Client: The target is GimC subunit beta from Archaea, part of the chaperone also called prefoldin. The site lies along its helices, and the binder is a nanobody.

Target sequence: MTEPAELRTELQTLAQELQMAAQQVATVNSQVRELEGSLEALQKQPKDRPVYRQVGPLLLEVEDRDELISELGSSIEKLQQHRRRLEEGEQKLRERYEQVVEQFEGSA

Starting nanobody: DVQLVESGGGLVQPGGSLRLSCAASGFTSNILSMGWFRQAPGKEREFIGSIDGMIDETFYAVSEKGRFTISRDNSKNTLYLQMNSLRPEDTAVYYCAALTLGGGGLKFYWGQGTLVTVSS

Structure prediction before any mutation:
Amino acid sequence: MTEPAELRTELQTLAQELQMAAQQVATVNSQVRELEGSLEALQKQPKDRPVYRQVGPLLLEVEDRDELISELGSSIEKLQQHRRRLEEGEQKLRERYEQVVEQFEGSA
Amino acid sequence: DVQLVESGGGLVQPGGSLRLSCAASGFTSNILSMGWFRQAPGKEREFIGSIDGMIDETFYAVSEKGRFTISRDNSKNTLYLQMNSLRPEDTAVYYCAALTLGGGGLKFYWGQGTLVTVSS
């Protein structure tokens, strides 16, 4: 029967797709954690100590800390929404992969 | 119709450089990610790296760090792979892949590949 060979090919393709999808989730997750760490550090900085940000070759003092906190929070929320979309996609691929594994083992 | 078309492959000497392109066309959904894979003769297809469509961050497989650079054209759905210091073991068919999410759910698209041969 040619069905087991077709299932093997589909499994190989799905595994490669899962590898890329998983890496995208990991990449975005790493960025989220980096921004969360920055926000935490900013919130812990004593109010009488300056905060600086890099603008090209310059290091500039942040005038409005509350605005920067709000910007970071907004960026984190957008990335979390993006991560959830990627995670949903990865989960659907994994479910498809598991279904094809069952079909392949069942045809043996 | 949705297509990914790789180009830029060819014969190059060891130590040389090559720039691959992947032109994406016909996409009506958001492209969440694009990436490069390669397959050497007799080997399994290998992940090289990818770029996230929202944050423009690249990730590279550990084995290829430092020699390859992935980038994309912001105005076009075109992905690039700059390969430097090429070695004979880089000989492979190079594939572009795109990950989308639209009304029909998550989909991967694959190109047909472009051959890179590194030989004296």

How do they meet?

Consultant: Every structure here is a model, and each verdict on binding is a prediction from the computed interface, not a measurement. Numbering runs sequentially along each chain, with no antibody scheme. The binder's framework residues F37, F47 and W110 cover the target helix around Q16 and M20. CDR1 and CDR2 approach target Q24 and H82, while CDR3 reaches R85 and L93.

Client: What does L101I do in the first round?

Consultant: It is predicted to destabilize the complex, so the start remains the incumbent, our best design so far. L101 in CDR3 rests against target R85, but the isoleucine variant has no reliable pose. Branching nearer the backbone may fit this spot less well.

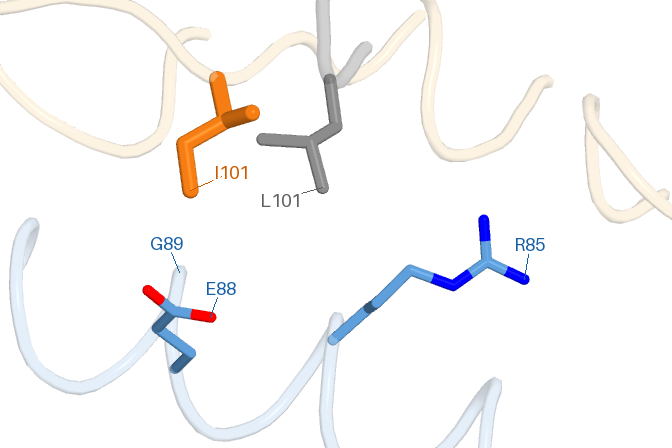
L101I, with the old side chain in gray, the new one in orange and target R85, E88 and G89 in blue. The close-ups each come from a single predicted structure, whose polar contacts are dashed; the text counts only contacts that most of the models share.

Client: And F108D, further along CDR3?

Consultant: That is expected to hurt badly, and is dropped. F108 lies against target E17, M20 and L93. The variant cannot be placed with confidence, but aspartate would plausibly lose the nonpolar packing and bring a negative charge near E17.

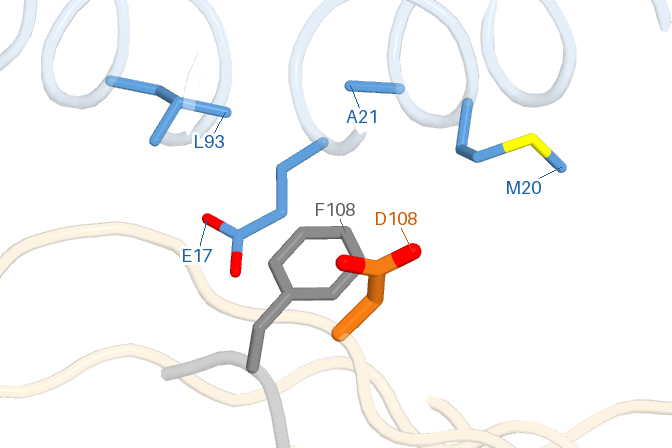
F108D beside target E17, M20, A21 and L93.

Client: How about M54Q in CDR2?

Consultant: This replacement is expected to hurt, so methionine stays. M54 touches target K78 and H82. Glutamine is similar in length but more polar, which may suit that packing less, though its pose is uncertain.

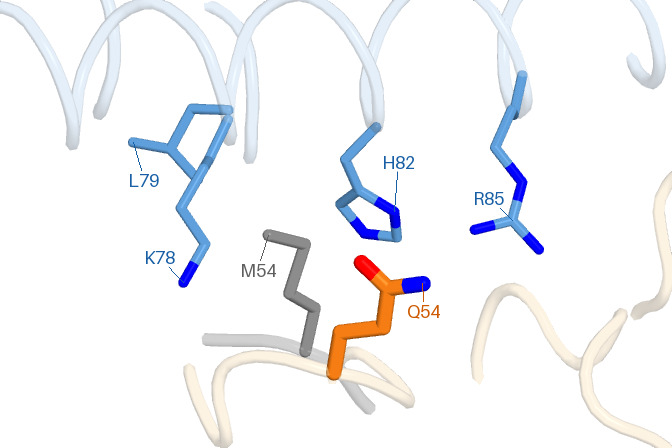
M54Q laid onto the earlier design's pose, near target K78, L79 and H82.

Client: What happens with S33R in CDR1?

Consultant: It is predicted to destabilize the complex severely, and the incumbent stands. S33 sits against target Q24 and hydrogen-bonds to it. No dependable pose emerges for the variant, so crowding by the much longer arginine is only an inference.

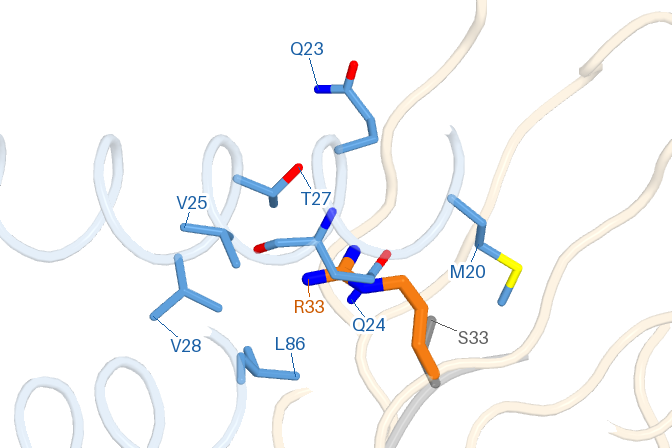
S33R superimposed on the earlier design's pose, with target M20, Q23, Q24 and T27.

Client: Does I51M change anything?

Consultant: Predicted stability is about the same, and isoleucine is retained. This CDR2 residue only grazes target Q24, and methionine makes no lasting contact, so little seems to be at stake.

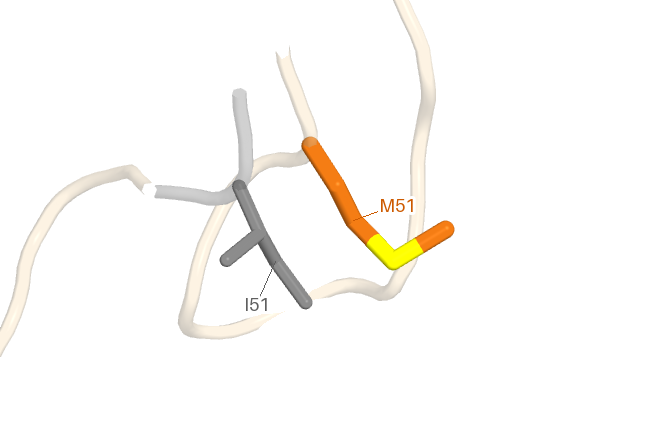
I51M, with no target residue close enough to draw.

Client: Next door, what about D52S?

Consultant: D52S is predicted to stabilize the complex and gives a new incumbent. Aspartate hydrogen-bonds to target Q24 and H82, while serine keeps only the Q24 bond. Binder S33 also loses its bond to Q24, and M54 leaves target K78. In exchange, binder L101 gains contact with target L86, and the G102 backbone bonds to target R85. The smaller, neutral side chain may let CDR3 settle more closely.

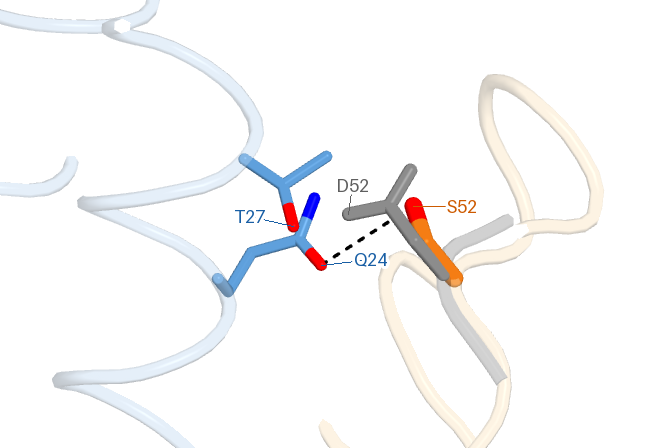
D52S near target Q24 and T27, with the old binder laid onto the new pose.

Client: And D56G on that design?

Consultant: It is expected to make little difference and is not carried forward. Neither residue holds a steady contact with the target from this CDR2 position.

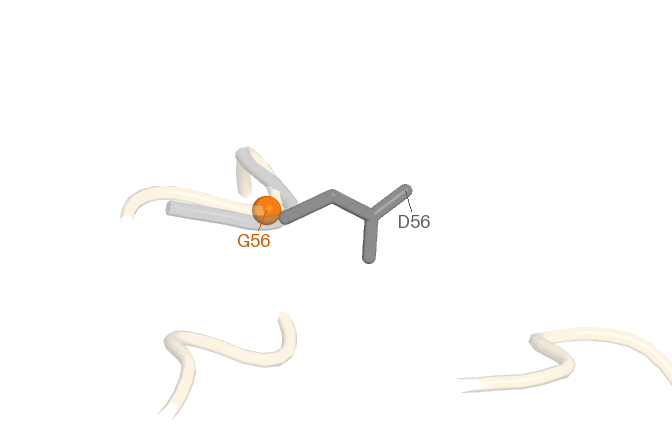
D56G, with no target residue within drawing range.

Client: What does the round with L99G show?

Consultant: This one is expected to help, and it joins D52S in the incumbent. L99 in CDR3 touches target M20, a contact glycine gives up. Elsewhere, binder R45 gains hydrogen bonds to target T13 and Q16, and binder E57 to target T27. Removing bulk or loosening the loop may let the whole face seat better.

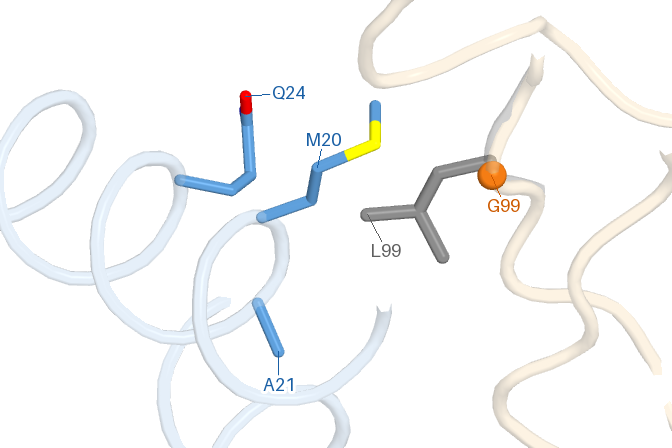
L99G beside target M20, A21 and Q24.

Client: What if S52D now restores the aspartate?

Consultant: The reversal is predicted to destabilize the complex greatly, so serine stays. S52 hydrogen-bonds to target Q24, whereas the aspartate variant has no trustworthy pose. Both directions of this swap favor serine, perhaps because the spot tolerates extra size or charge poorly.

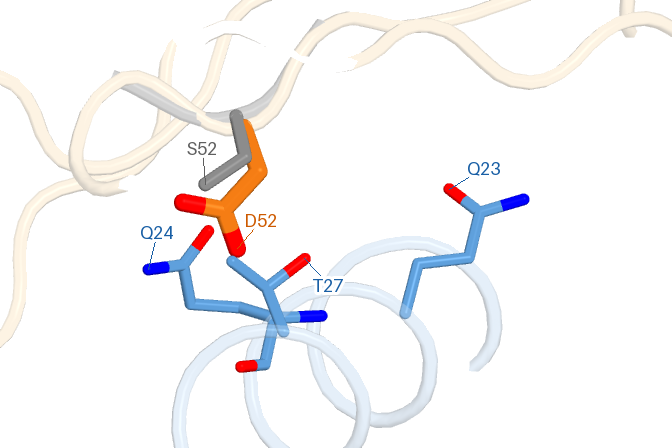
S52D laid onto the earlier design's pose, near target Q23, Q24 and T27.

Client: How do E57K and F108H fare together?

Consultant: The pair is expected to hurt a great deal, and is set aside. The binder takes a different pose. Its position 57 trades a hydrogen bond to target T27 for contact with L79. H108 hydrogen-bonds to target E17 and Q24 and still touches E17, but loses phenylalanine's contacts with M20, A21 and L93. Given F108D, lost nonpolar packing is a likely cause, although this round cannot separate the replacements.

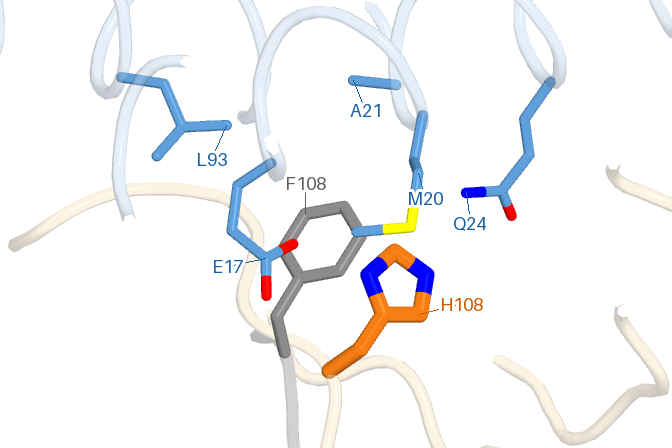
F108H with target E17, M20, A21, Q24 and L93.

Client: What about L32F in CDR1?

Consultant: The prediction is essentially unchanged, so the incumbent keeps leucine. L32 touches target Q24 and H82, and phenylalanine touches Q24 and L86, while binder L106 loses contact with L86. It looks like an even trade.

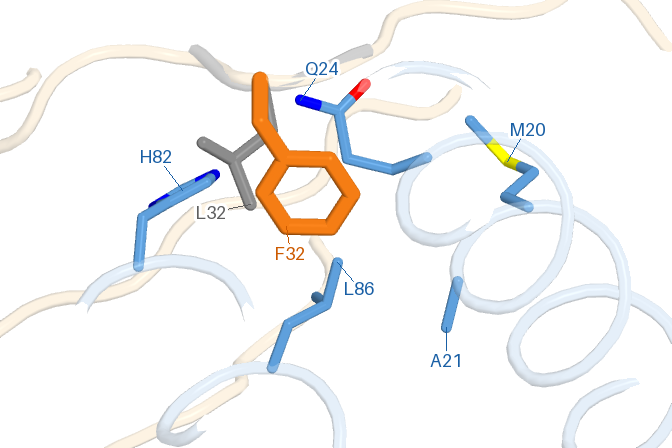
L32F near target Q24, H82 and L86.

Client: And L32D combined with E57K?

Consultant: Together they are predicted to stabilize the complex, and both enter the incumbent. Where leucine only packs, D32 hydrogen-bonds to target Q24 and H82, with its backbone also bonding to Q24. K57 leans on target T27 in place of glutamate's hydrogen bond. Binder I55 gains contact with target V28 and L79, and the L101 backbone bonds to target R85, though binder R45 loses its bonds to T13 and Q16. Aspartate seems well matched to these polar neighbors, but neither replacement can take the credit alone.

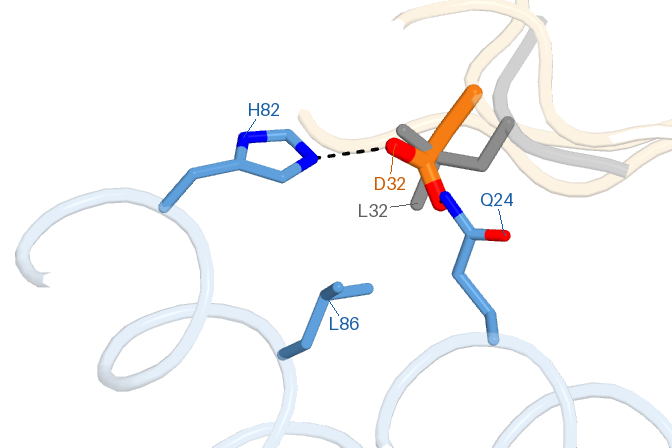
L32D beside target Q24, H82 and L86.

Client: What comes of L101W?

Consultant: Tryptophan is expected to hurt severely, so leucine remains. L101 lies against target R85 and L86, with a backbone bond to R85. W101 touches R85 and E88 and lacks that bond, while binder D32 loses its side-chain bonds to target Q24 and H82. The large ring may disturb the neighboring part of the interface.

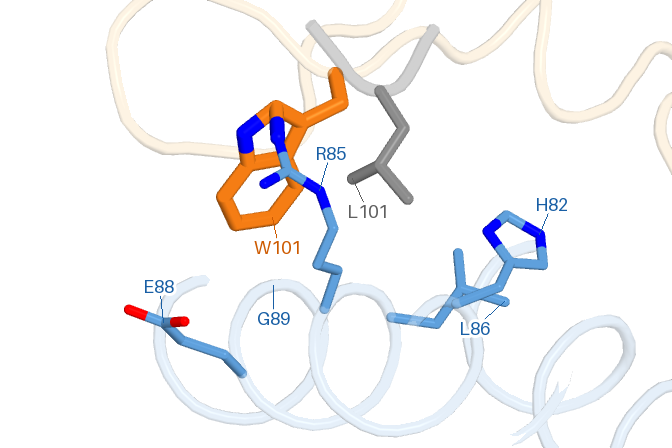
L101W with target H82, R85, L86 and E88.

Client: And G102R beside it?

Consultant: It is predicted to be roughly neutral, and is not adopted. The glycine backbone bonds to target R85, while arginine finds no steady partner. Binder L101 and D32 also lose hydrogen bonds, but the G104 backbone gains one to target K92, and CDR1 makes new contacts with target H82 and Q24. These shifts may offset each other.

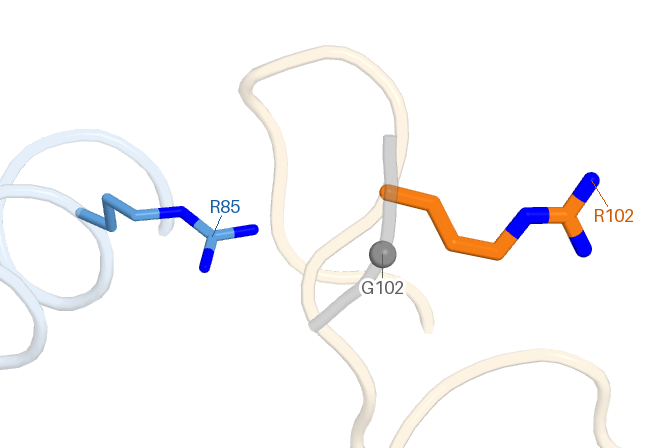
G102R near target R85.

Client: How does M54V compare?

Consultant: It is expected neither to help nor to hurt appreciably, leaving the incumbent in place. M54 touches target L79 and H82, and valine keeps only H82. Binder I55 also leaves L79, while L101 gains H82. Set beside M54Q, this suggests that nonpolar character matters more here than length.

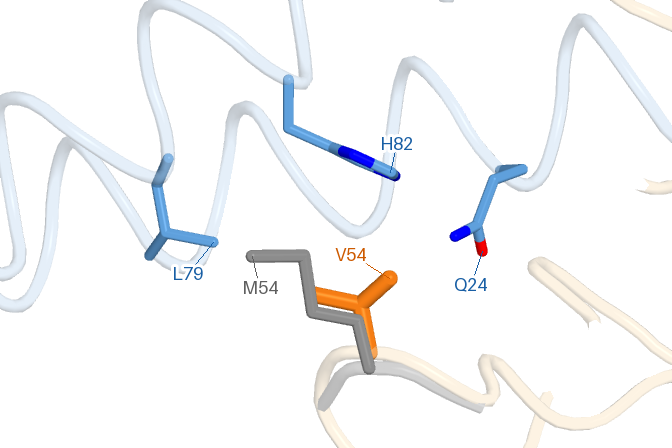
M54V with target Q24, L79 and H82.

Client: What about A97F at the base of CDR3?

Consultant: It is predicted to destabilize the complex strongly, so alanine stays. A97 just brushes target M20, and phenylalanine presses against it. Binder S33, R45 and F59 gain contacts, but the S52 bond and the D32 backbone bond to target Q24 disappear. The ring may wedge the binder out of its preferred seating.

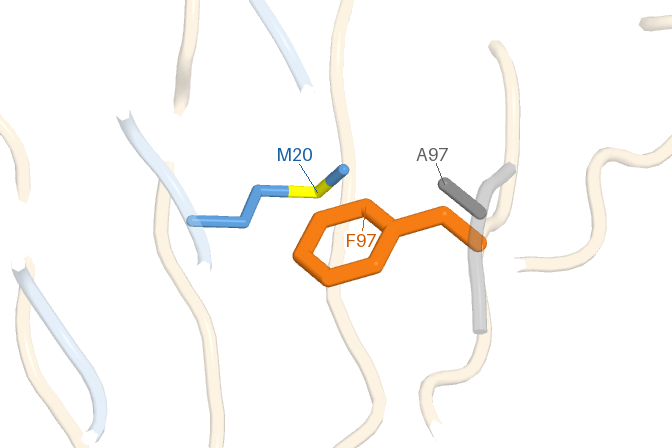
A97F beside target M20.

Client: Which design comes out best overall?

Consultant: The one carrying L32D, D52S, E57K and L99G, which is predicted to form a far more stable complex than the start.

Final nanobody: DVQLVESGGGLVQPGGSLRLSCAASGFTSNIDSMGWFRQAPGKEREFIGSISGMIDKTFYAVSEKGRFTISRDNSKNTLYLQMNSLRPEDTAVYYCAAGTLGGGGLKFYWGQGTLVTVSS

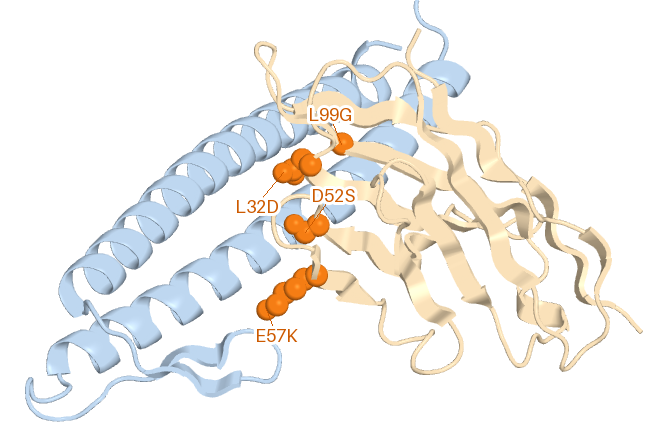
The whole final complex, with the target in pale blue, the binder in pale orange and side chains that differ from the start as orange spheres.

Client: So what does this target want from a binder?

Consultant: The predictions favor aromatic cover around target M20, from binder F37, F47 and F108, with W110 bonding to target E17. Of these, only F108 is varied, and both designs with a more polar residue there fare far worse. Around target Q24 and H82, they favor short hydrogen-bonding side chains: serine at binder position 52 and aspartate at 32, the latter supported only alongside K57. Nonpolar M54 and I55 cover target L79 and its surroundings, with valine tolerated at 54.

In CDR3, the predictions favor leucine at 101 against target R85 and L86, and small residues at 97 and 99. They argue against bulk at binder positions 33 and 97, aspartate at 52 or 108, glutamine at 54, and isoleucine or tryptophan at 101.